The target was a molecular chaperone of the TorD family, from Aquificaceae.

Target sequence: MEEGIKGIAFFYNTFSELFLTKDYYYLNQLCENMTTSDYSEHALRILEHINSRRLPAELDFIDEVSLLERDYREVDKNQLIMSYEHLGYRLEEGYEPDHIGIELKFLALLCVEEDITKAYINQYRFIHNRLSWLRHLEDALKGKGLMALKDCLSFLTSFLRDHKAFLMKQLRIEPSH

Starting minibinder: NEAVEKFWKKLKLKLFVILVPKNETKEEYEEAKKELEKLDKELRKKNKSKISKAFAHFFKFFLSLF

All structures and binding effects below came from computation rather than measurement.

## Variant 1: W8E, F58T

The call for W8E with F58T was that predicted binding went far down, and the starting design remained the template. In the binder's first helix, W8 had rested against target K6, A9 and V112, whereas glutamate found no lasting partner. In the third helix, T58 only grazed target K6, which F58 had leaned on. Losing nonpolar surface probably hurt, though the cost could not be split between the substitutions.

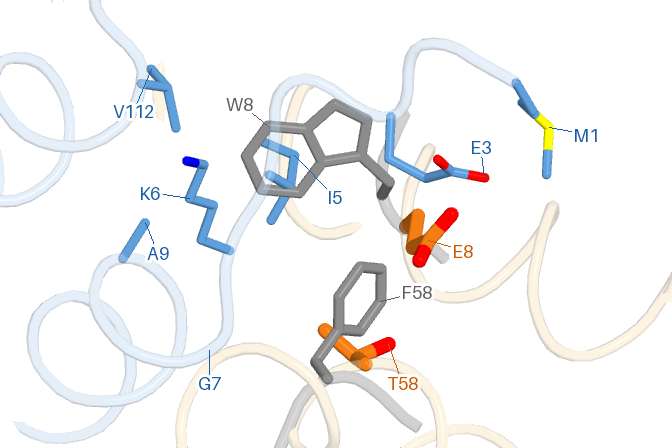
W8E and F58T near target K6, A9 and V112, with old side chains gray, new ones orange and target residues blue. In every panel, a dashed line is a polar contact in that particular model; the discussion ignores those that don't recur across predictions.

## Variant 2: V20S, K22V

For the V20S/K22V variant, modelled affinity stayed about level, and the template was unchanged. Binder strand position 20 and loop position 22 kept their backbone hydrogen bonds to target R90 and G88. Serine added a hydrogen bond to target E92, while valine traded contact with target E85 for R90. Main-chain pairing probably explained the tolerance, since it needs no particular side chain.

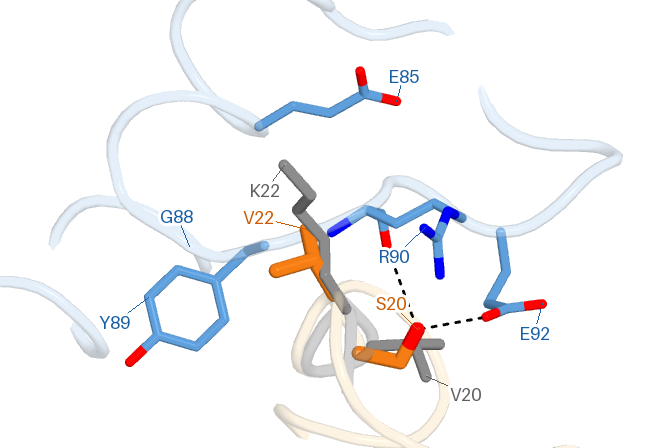
V20S and K22V beside target G88, Y89, R90 and E92.

## Variant 3: W8Y, L19F

W8Y and L19F were tried together; binding rose, per the model, and this variant became the template. Binder strand residue 19 sat among target Y84, Y89, L91, K105, F106 and L109, and phenylalanine kept all these neighbors while also reaching I102. Y8 still met target K6 and V112, exchanging A9 for F10. A better-filled aromatic pocket was a plausible cause, but neither substitution was tested alone.

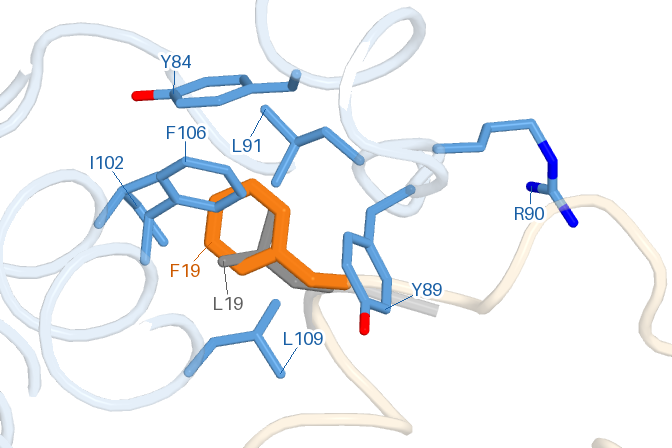
L19F among target Y84, Y89, L91, I102, F106 and L109.

## Variant 4: K12H, F58Y, F61M, F62Y

On this prediction, K12H, F58Y, F61M and F62Y together weakened binding, so the template stood. H12, in the binder's first helix, only brushed target V112. In the third helix, M61 retained target E3, Y58 lost target G7, and Y62 swapped target Y39 for M34. A hydroxyl near the nonpolar target residues I8 and F159 may have been costly, but these small shifts gave no clear explanation.

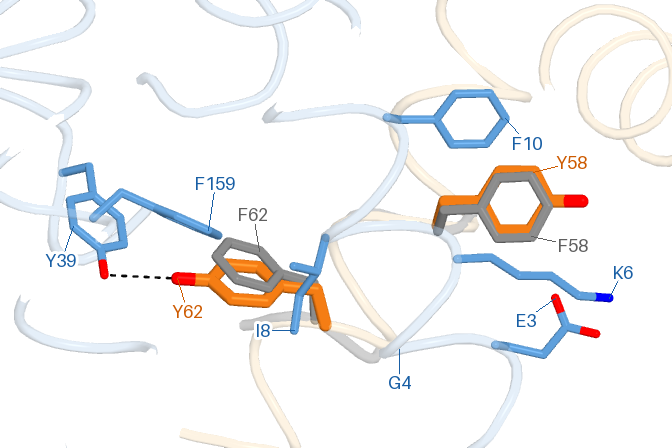
F58Y and F62Y near target K6, I8, F10 and F159.

## Variant 5: F7V, A56Y, F62Y, F66S

The forecast for F7V, A56Y, F62Y and F66S was that binding went down, and none was kept. The binder's terminal F66 had nestled among target I8, F159, D162, H163 and F166; serine held none of them. V7 lost target Y26, and Y56 had no stable partner. Y62 left target G4 and I8 and hydrogen-bonded to Y39 and the H163 backbone, which apparently did not repay the lost packing.

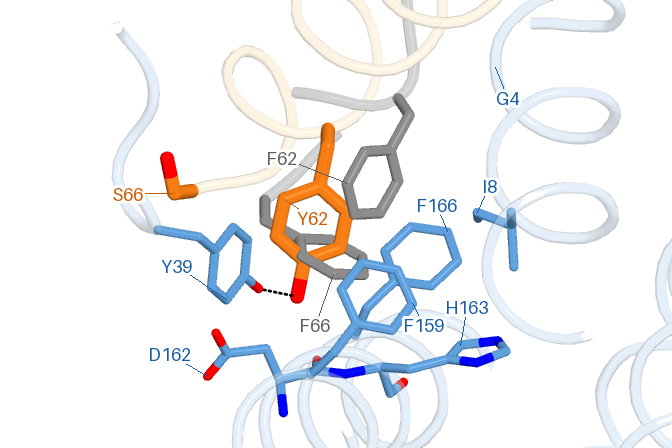
F62Y and F66S near target I8, Y39, F159, H163 and F166.

## Variant 6: I18V, F55I, F59M, F62L

With I18V, F55I, F59M and F62L, computed affinity rose, and all were carried into the template. Binder V18 preserved the backbone hydrogen bond to target E92, and I55 still lay against target F10, Y26 and Q29. M59 moved from target M34 to G7, F10, L30 and N33, while L62 kept target I8 and F159 and gained G7, giving up G4 and Y39. Slimmer nonpolar side chains may have seated the third helix better, though no single one could be credited.

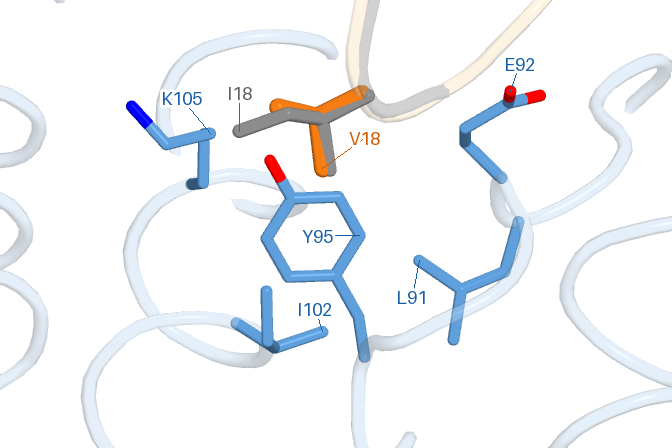
I18V beside target E92, Y95 and K105.

## Variant 7: F7Y, Y29L

F7Y was tried with Y29L; binding dropped, per the model, and the template stayed. Binder F7 had touched both target F10 and Y26, but tyrosine kept only Y26. Position 29, in the binder's second helix, was marginal before and after. The lost aromatic contact was the likelier cause, and a new salt bridge from binder K33 to target E92 did not rescue the variant.

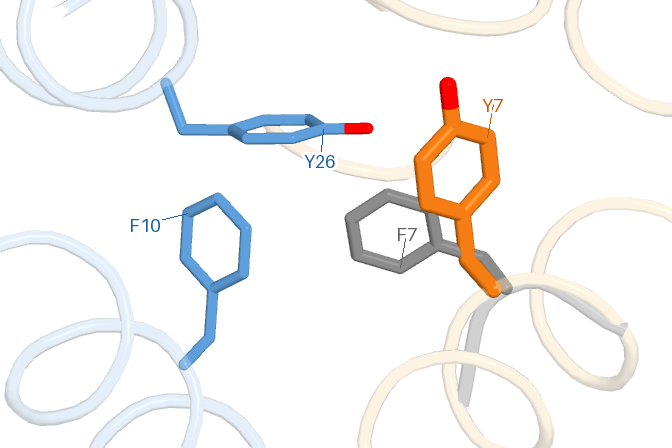
F7Y beside target F10 and Y26.

## Variant 8: Y29F, L65D

By this prediction, Y29F with L65D made binding weaker, so both were left behind. Binder F29 sat more firmly against target E92 than tyrosine had. Near the binder's C-terminus, however, L65 had covered target M1, G4, I5 and F166, and aspartate retained only M1. A short, charged side chain probably suited this greasy patch poorly.

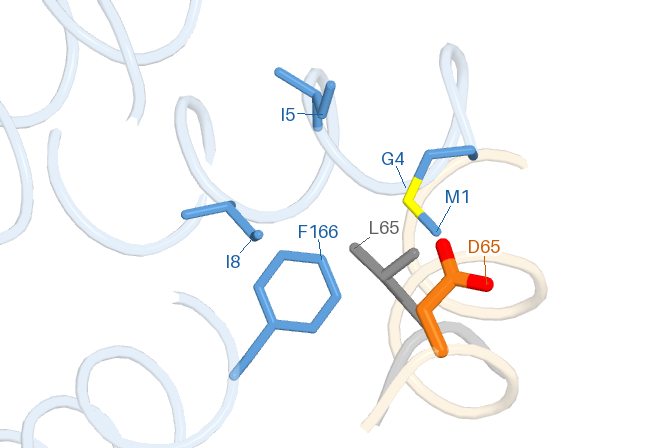
L65D near target M1, G4, I5 and F166.

## Variant 9: L11I, I55E, F66Y

The call for L11I, I55E and F66Y put predicted binding far down, leaving the template in place. In the binder's first helix, I11 kept target F10 but lost A9 and N13. E55 lost target Y26 and brought a charge next to F10. Y66 hydrogen-bonded to the target H163 backbone but gave up I8 and F166. Each substitution shed nonpolar contact, so any of them could have contributed.

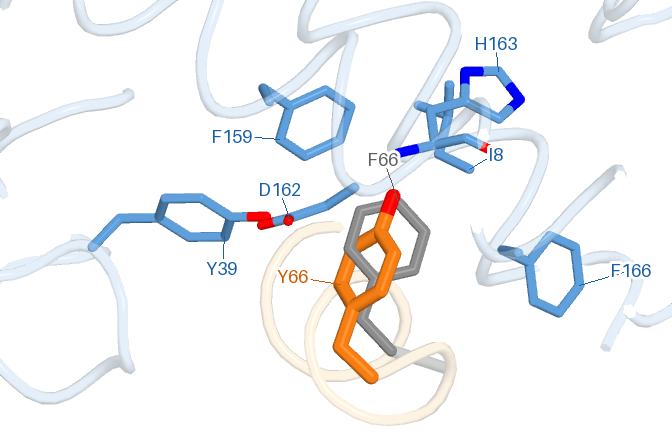
F66Y among target I8, Y39, F159, H163 and F166.

## Variant 10: L15I, F58Y

For the L15I/F58Y variant, expected affinity remained roughly level, and it did not replace the template. Binder I15 let go of target N13 and K105 but held A108, L109 and V112, while Y58 added target E3 to its contact with K6. Keeping the nonpolar contacts at position 15 may have sufficed, or the two changes may have cancelled.

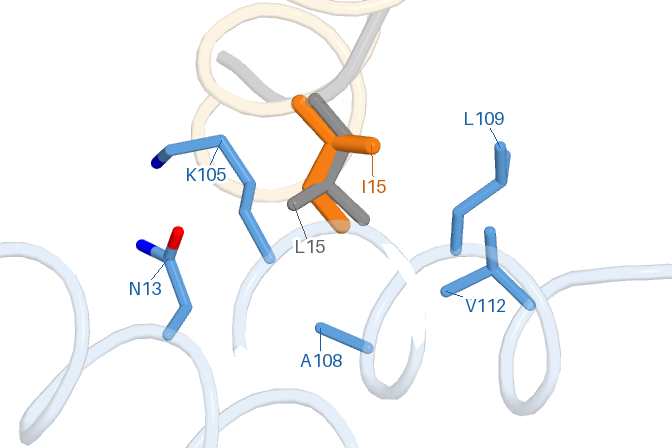
L15I beside target N13, K105, A108, L109 and V112.

## Variant 11: L15F, F19Y, F66Y

L15F, F19Y and F66Y were tried together; modelled binding dropped steeply, and the template was retained. The binder could not be placed reliably, so its new contacts were unknown. The original residues had occupied the target's surface around L109, its F106 pocket and its F159 patch, respectively. Extra bulk or buried hydroxyls may have been hard to accommodate there.

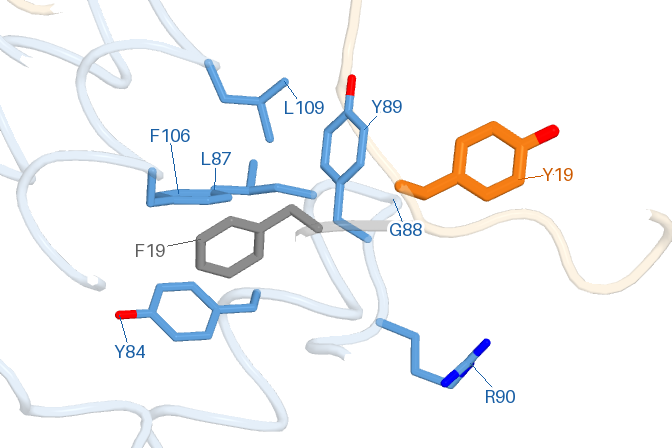
F19Y, with the variant laid onto the earlier design's pose, near target Y84, Y89, F106 and L109.

## Variant 12: I51L, S52K, H57Y

On this prediction, I51L, S52K and H57Y made binding stronger, and the variant became the template. In the binder's third helix, L51 settled against target Y25 and Y26, where isoleucine had only skimmed Y26. K52 gave up a hydrogen bond to target Q29, and Y57 replaced one to target E3 with packing. Binder R44 also gained a salt bridge to target D23 and contact with Y25. Better coverage around these tyrosines plausibly outweighed the lost hydrogen bonds.

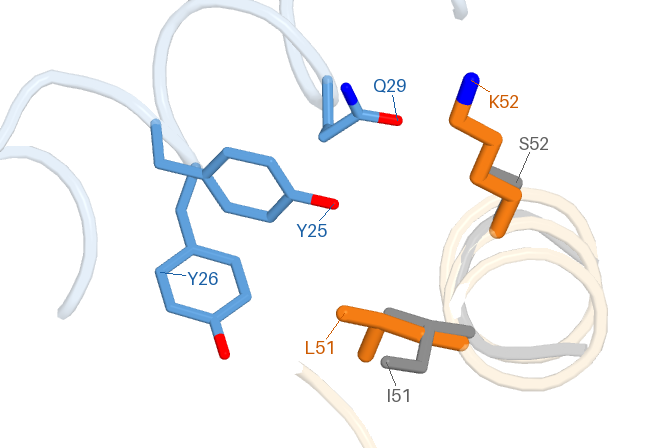
I51L and S52K beside target Y25, Y26 and Q29.

## Variant 13: L15F, I55F, L62M, F66H

The forecast for L15F, I55F, L62M and F66H had binding sharply down, and none was adopted. No trustworthy arrangement of the complex emerged. In the template, binder I55 had lain against target F10, and binder L62 and F66 against target I8 and F159. L15F recurred from variant 11, suggesting that a ring fitted badly beside target A108 and L109, although both variants also replaced binder F66.

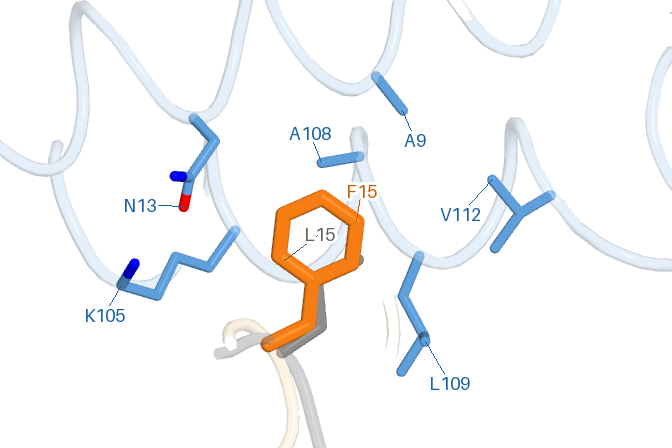
L15F near target N13, A108, L109 and V112.

## Variant 14: Y8D, K48Y, I55L, A56F

With Y8D, K48Y, I55L and A56F, predicted affinity fell a long way, so the template held. The binder's placement was too uncertain to read contacts from. Binder K48 and A56 had been peripheral, whereas Y8 had met target K6 and V112, and I55 target F10, Y26 and Q29. An acid at position 8 echoed variant 1, making it a suspect without isolating it.

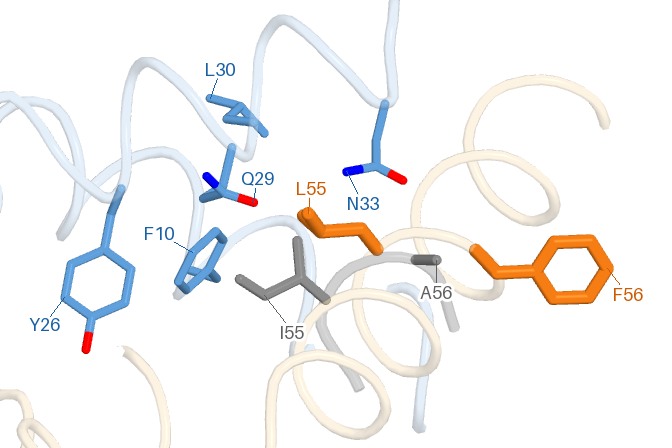
I55L and A56F near target F10, Y26, Q29 and N33.

## Variant 15: K12R, F16V, I55E, F66L

K12R, F16V, I55E and F66L were tried together; binding dropped heavily, per the model, and they were discarded. In the binder's first helix, R12 lost target V112, while V16 lost target Y89 and scarcely reached L109. E55 lost target F10, and L66 retained only target F159 and F166. Packing thinned across the interface, which probably outweighed a new salt bridge from binder K52 to target E32.

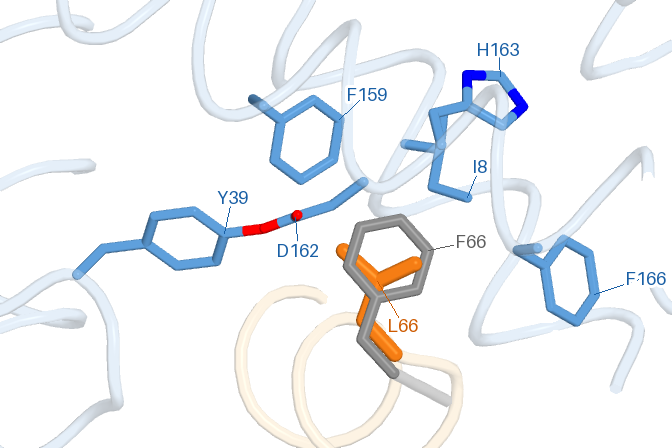
F66L among target I8, Y39, F159, H163 and F166.

## The resulting design

Variant 12 was the best overall, with a confidently modelled interface and far better predicted binding than the start. It carried W8Y, I18V, L19F, I51L, S52K, F55I, H57Y, F59M and F62L.

Final sequence: NEAVEKFYKKLKLKLFVVFVPKNETKEEYEEAKKELEKLDKELRKKNKSKLKKAIAYFMKFLLSLF

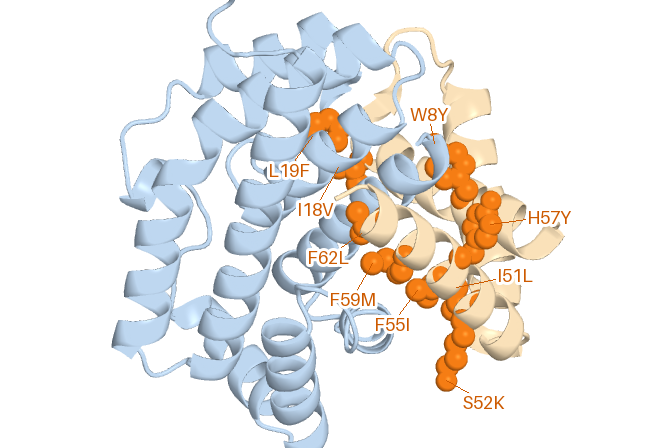
The whole final complex, with the target pale blue, the binder pale orange and side chains that differ from the start as orange spheres.

## What the target wanted

Substitutions always came in groups, so these preferences were inferred. Along the binder's first helix and strand, the predictions favored aromatics at 7, 8 and 16, leucine at 11, an aliphatic residue at 15, and phenylalanine at 19 in the pocket around target F106. Positions 18, 20 and 22 supplied backbone hydrogen bonds to target E92, R90 and G88 and tolerated some side-chain change.

Along the third helix, they favored leucine at 51 against target Y25 and Y26, isoleucine at 55 and methionine at 59 beside target F10, and an aromatic at 58. Leucines at 62 and 65 and phenylalanine at 66 covered the target's patch around I8, F159 and F166.

The predictions argued against acids at binder positions 8, 55 and 65, phenylalanine at 15, tyrosine at 62, and every replacement tried for F66. New hydrogen bonds and salt bridges generally did not make up for lost nonpolar packing.